The target is a SLAP domain-containing protein from Gracilibacillus, or possibly a single domain of it. Its binding site lies across a set of strands, with short helices and loops at the edges.

Target sequence: MMQQLIFENAWDHTISDNDRKRIEQLFEETKTSASDGVLFTTIQVASNHRNDLLVTSLIHNFGESSADLTNASVQLVDKNNEDIATLQLQDDRLHMPAATSMPWTFIFPELGNKEQPDTNRTVLLSIKKSTH

Starting binder, an 87-residue miniprotein: GSYPLPPVKVKTPKGKTFTFSGEALFDIPNVQEYKQEVTLPNGKKKEAIFEYQQVGEDEYKLYMTLDENDPDFEEIIEAFKEFLKQQ

At the outset, the binder reached from the target's Trp11, across Leu54, to a polar stretch made of Asn48, His49 and Arg50. All structures and binding effects described here were computed, and none were measured. Each design was built on the current lead, initially the starting binder, and compared with it.

The first design, F26P/Y63E, replaced the binder's Phe26, a strand residue resting on the target's Asn48 and Leu54, and its Tyr63, which lay against the target's Arg50. Predicted affinity decreased, and the model could not place the binder reliably. Both aromatic rings were gone, and proline may also have distorted the strand.

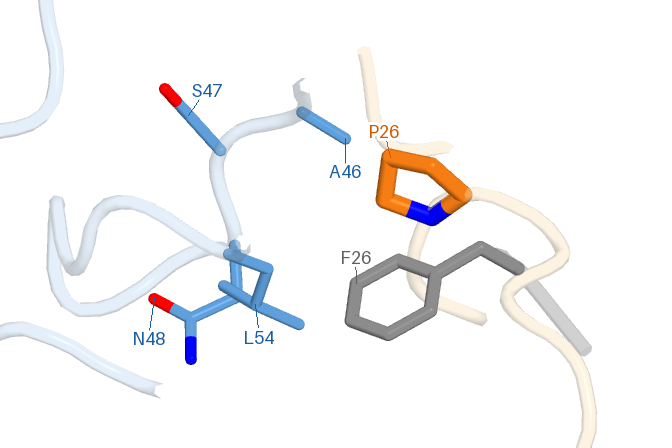
F26P near the target's Asn48 and Leu54, with the old side chain in gray, the new one in orange and target residues in blue. Only one of the repeated predictions is pictured each time, with dashes for its possible hydrogen bonds; the discussion ignores those that don't recur across predictions.

P29E/V55K changed the binder's loop residue Pro29, which touched the target's Trp11 and Ile15, and strand residue Val55, which grazed the target's Asp91 and Arg93. The pair was computed to be unfavorable, and no dependable pose emerged. A flexible, charged glutamate was probably a poor replacement for proline against nonpolar side chains, though the lysine may have contributed.

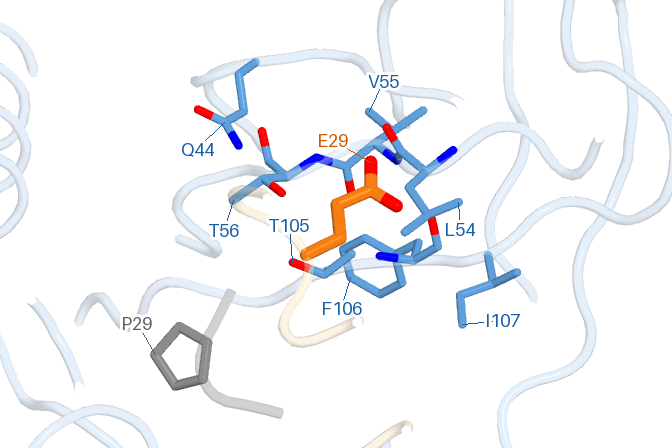
P29E overlaid on the earlier design's pose, with the target's Leu54, Thr105 and Ile107.

I49F/E51G altered a binder strand facing the polar stretch. Ile49 had leaned on the target's His49, while Glu51 hydrogen-bonded to its Asn48 and formed a salt bridge with its Arg50. This design came out behind in the prediction, its placement uncertain. Glycine could supply neither polar interaction, and phenylalanine may have been too bulky.

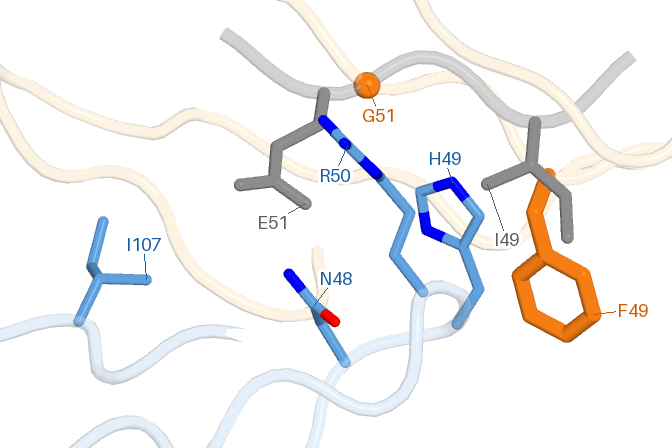
I49F/E51G beside the target's Asn48, His49 and Arg50.

In E33P/I49D, the binder's Ile49 changed along with Glu33, a strand residue that touched the target's Asn48 and hydrogen-bonded to both the side chain and backbone of its His49. Predicted binding was weaker, with no well-defined complex. Proline lacks the backbone NH that strands use for pairing, and aspartate offers little nonpolar surface, so either could have been responsible.

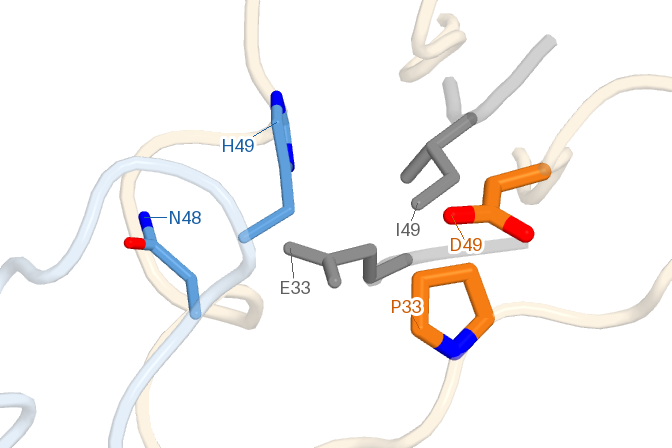
E33P/I49D laid onto the earlier design's pose, by the target's Asn48 and His49.

I28T/E33Q paired an amide in place of the binder's Glu33 with a change at Ile28, a strand residue that only brushed the target's Trp11, Gln44, Thr56 and Thr105. Predicted affinity increased greatly, and this design became the current lead.

Thr28 packed against the target's Trp11 and hydrogen-bonded to its Thr105, while Gln33 kept Asn48 but lost His49. The binder's Phe26 also shifted, leaving Asn48 and gaining the target's Gln44, Ala46 and Thr105. Threonine is branched like isoleucine but smaller and carries a hydroxyl, which plausibly suited this partly polar surface. This design alone could not apportion the credit between the substitutions.

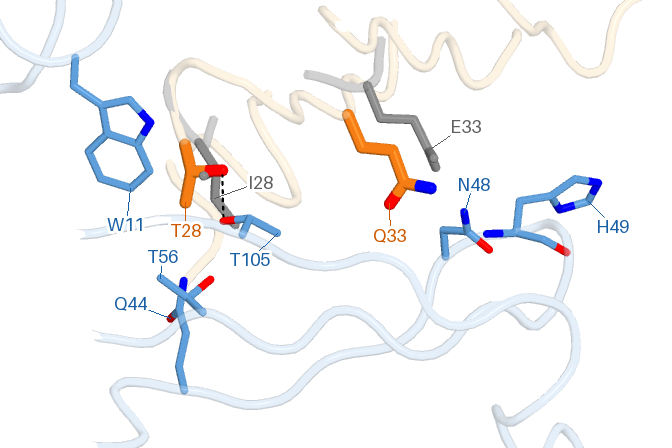
I28T/E33Q among the target's Trp11, Asn48, His49 and Thr105.

Next came N30Y. In the new lead, the binder's loop residue Asn30 hydrogen-bonded to the target's Trp11 and the backbone of Thr105, and nestled against Trp104 and Thr105. The substitution was computed to be strongly unfavorable, and the binder's position became uncertain. The spot appeared to need a compact side chain with precisely placed polar groups.

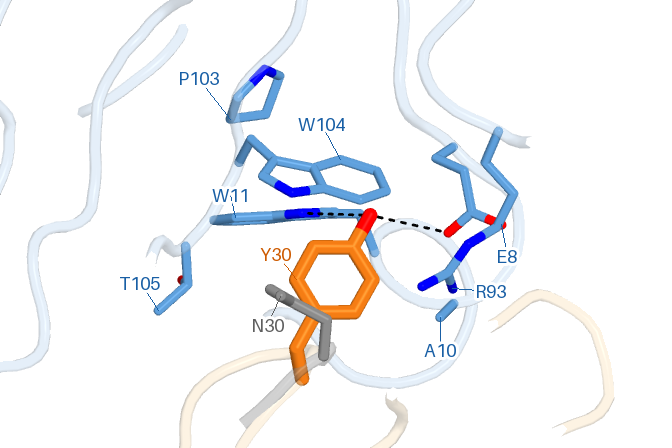
N30Y with the target's Trp11, Trp104 and Thr105.

P29T/V31I changed the binder residues on either side of Asn30. Pro29 now sat on the target's Ala10 and Trp11, and strand residue Val31 on its Leu54, Thr105 and Ile107. Predicted binding was much weaker, without a reliable pose. Losing proline may have loosened the loop, or isoleucine's extra carbon may have crowded a snug fit.

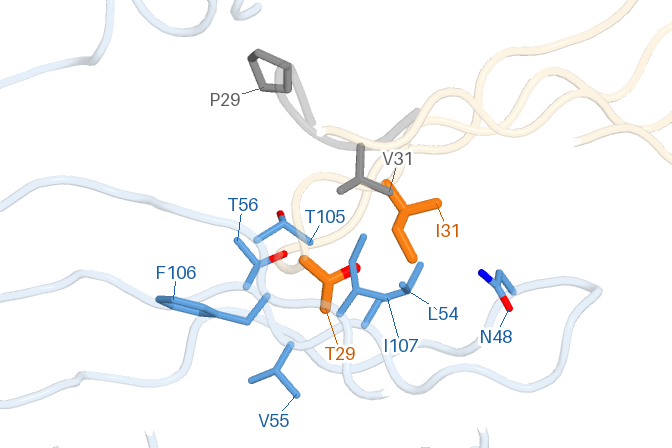
P29T/V31I overlaid on the earlier design's pose, near the target's Leu54, Thr105 and Ile107.

P29E/V55T again removed the binder's Pro29 from the target's Ala10 and Trp11, and replaced Val55, at the fringe of the target's Gln90, Asp91 and Arg93. It came out far behind in the prediction, with no trustworthy placement. Given how little Val55 touched, the proline seemed the likelier loss.

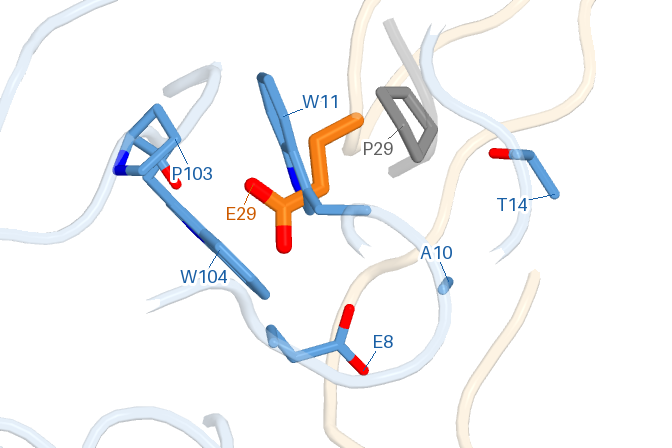
P29E laid onto the earlier design's pose, by the target's Ala10 and Trp11.

With Q33R/Y63F, the binder exchanged Gln33, which contacted the target's Asn48, and Tyr63, which lay on the target's Arg50. Predicted affinity decreased sharply, and the model settled on no clear arrangement. Arginine may have been unwelcome near the already positive Arg50, but the loss of tyrosine's hydroxyl could also have mattered.

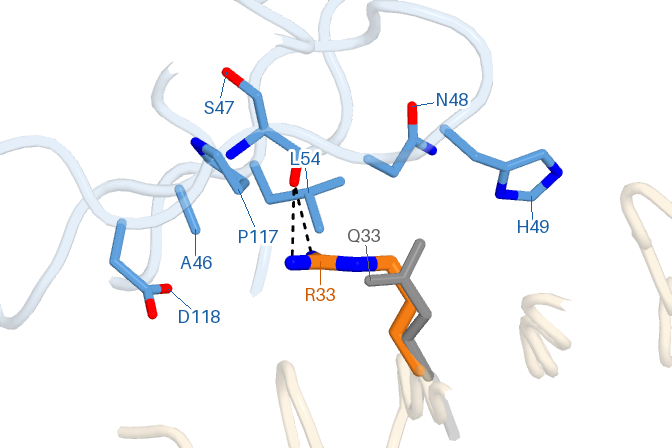
Q33R near the target's Asn48, His49 and Leu54.

S21K/E74D involved the binder's Ser21, in a strand, and Glu74, in a helix, neither in lasting contact with the target. The pair was computed to be favorable and was carried forward in the current lead. The new side chains also stayed clear of the target, so contacts did not explain the gain.

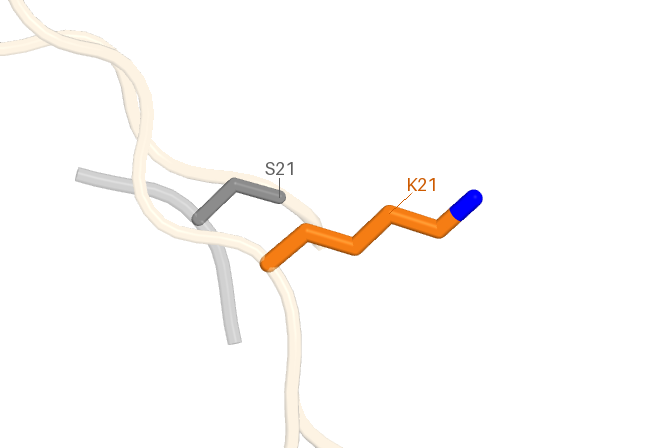
S21K, with no target residue close enough to draw.

F26W enlarged the binder's Phe26, whose ring covered the target's Gln44, Ala46, Leu54 and Thr105. Predicted binding was far weaker, and the pose was no longer dependable. Tryptophan is also aromatic, so its different size and shape were the likely problem.

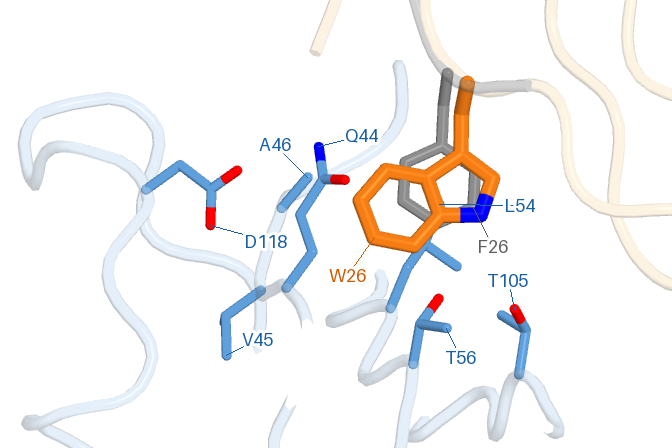
F26W against the target's Gln44, Ala46, Leu54 and Thr105.

N30Q/K44E lengthened the binder's Asn30, the hydrogen-bonding partner of the target's Trp11 and Thr105, and reversed the charge of the binder's Lys44, a strand residue away from the interface. The design came out well behind in the prediction. Gln30 kept the same contacts and Glu44 made no steady ones, but the binder's Val31 lost touch with Thr105. The longer amide may have nudged its neighbor, although an effect of the charge reversal could not be excluded.

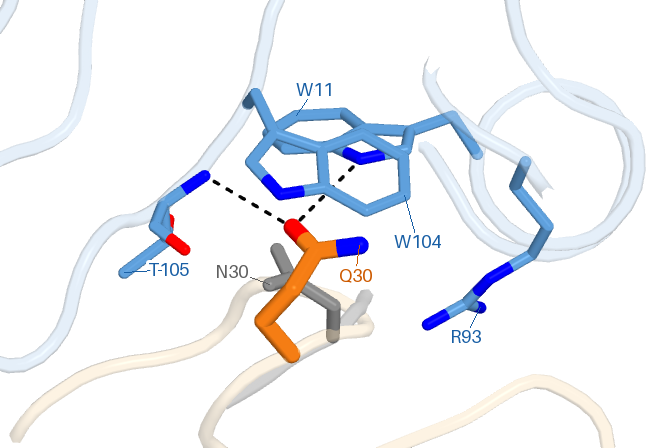
N30Q with the target's Trp11, Trp104 and Thr105.

Q53Y/E57N replaced the binder's Gln53, a strand residue against the target's Ile107, and Glu57, a loop residue just within reach of the target's Arg93. This combination was computed to be highly unfavorable. Yet Tyr53 kept Ile107 and added hydrogen bonds to the target's Asn48 and Arg50, while Asn57 packed on Arg93. The binder's Glu51 traded its hydrogen bond to Asn48 for one to His49. Tyrosine may have competed with Glu51, but the contacts did not clearly account for so large a loss.

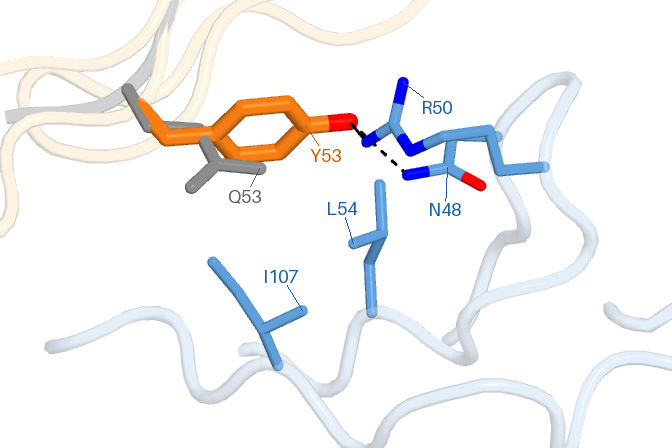
Q53Y among the target's Asn48, Arg50 and Ile107.

F26S/E57P took the binder's Phe26 off the patch around the target's Ala46 and Leu54, and put proline in place of Glu57, near the target's Arg93. Predicted affinity decreased steeply, leaving the binding mode unresolved. Serine was probably too small and polar to cover the patch, and proline may have strained its loop.

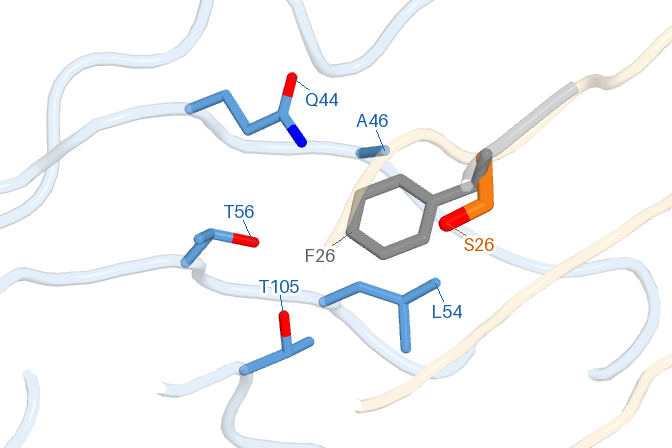
F26S overlaid on the earlier design's pose, with the target's Ala46, Leu54 and Thr105.

F26M gave the binder a flexible, nonpolar side chain where Phe26 met the target's Gln44, Ala46, Leu54 and Thr105. It came out far behind in the prediction and could not be positioned with confidence. Together with the other substitutions here, this suggested that hydrophobicity was not enough and that the patch suited a flat ring of phenylalanine's size.

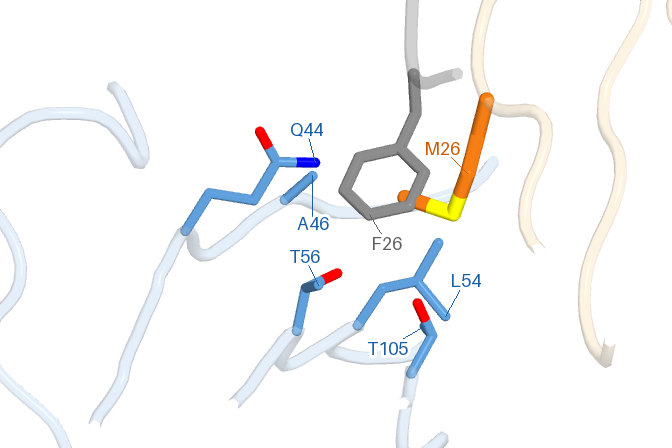
F26M facing the target's Gln44, Ala46, Leu54 and Thr105.

P29D/N30D placed adjacent acids in the binder's loop, where Pro29 had rested on the target's Ala10 and Trp11, and Asn30 had hydrogen-bonded to its Trp11 and Thr105. Predicted binding was much weaker, and no convincing pose remained. Aspartate matches asparagine in size but its side chain cannot normally donate a hydrogen bond, which may have compounded the loss of proline.

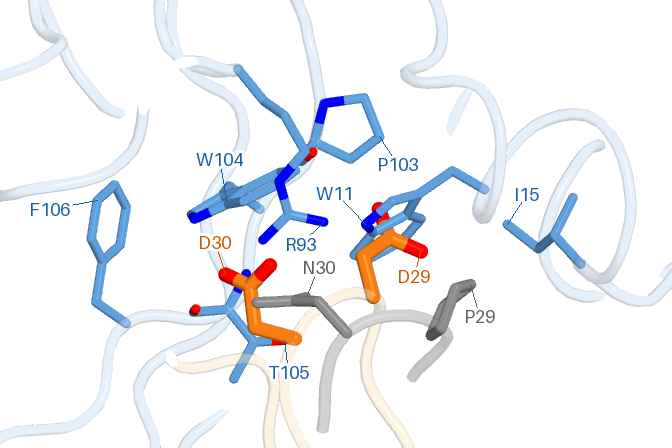
P29D/N30D laid onto the earlier design's pose, near the target's Trp11, Trp104 and Thr105.

Q33E restored the binder's original glutamate where Gln33 had touched only the target's Asn48. Predicted affinity increased, making this the current lead. Glu33 kept Asn48 and regained its hydrogen bonds to the side chain and backbone of the target's His49, and the binder's Glu51 also bonded to His49. A carboxylate is a strong hydrogen-bond acceptor and probably suited this stretch better than an amide. By inference, I28T had driven the earlier gain from I28T/E33Q.

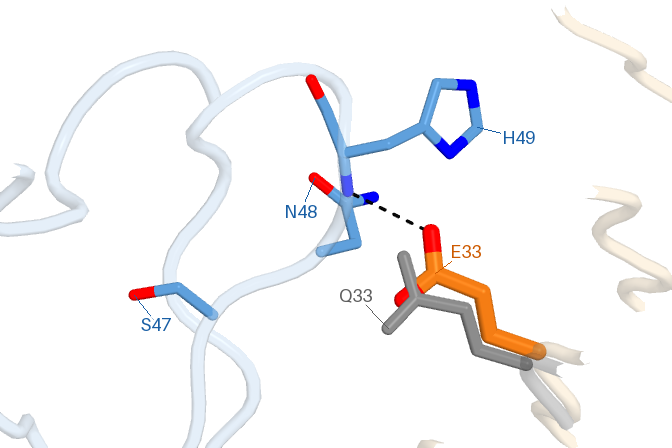
Q33E beside the target's Ser47, Asn48 and His49.

That design was the best overall. It differed from the start by S21K/I28T/E74D, with much stronger predicted binding and a confidently modelled interface.

Final binder: GSYPLPPVKVKTPKGKTFTFKGEALFDTPNVQEYKQEVTLPNGKKKEAIFEYQQVGEDEYKLYMTLDENDPDFDEIIEAFKEFLKQQ

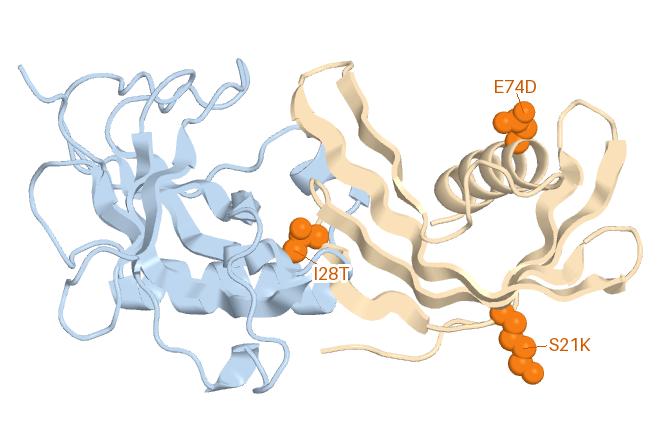
The final complex, with the target in pale blue, the binder in pale orange and side chains that differ from the start as orange spheres.

Against this target, the predictions favored a closely fitted run of binder residues: phenylalanine at 26 over the target's Ala46 and Leu54, a small hydroxyl-bearing threonine at 28 for its Thr105, and a compact asparagine at 30 bonding to its Trp11 and Thr105 backbone. They also favored keeping the binder's rigid Pro29 against Trp11 and its small, nonpolar Val31 against Leu54 and Ile107, although these were changed only in pairs.

At the target's Asn48, His49 and Arg50, the predictions favored acidic partners, clearly at binder position 33 and more tentatively at 51, with the binder's Ile49 and Tyr63 packing alongside. They argued against larger, smaller or more flexible side chains at 26, bulk at 30, acids in the loop at 29 and 30, and proline in the contacting strands. Extra hydrogen bonds alone did not guarantee stronger predicted binding.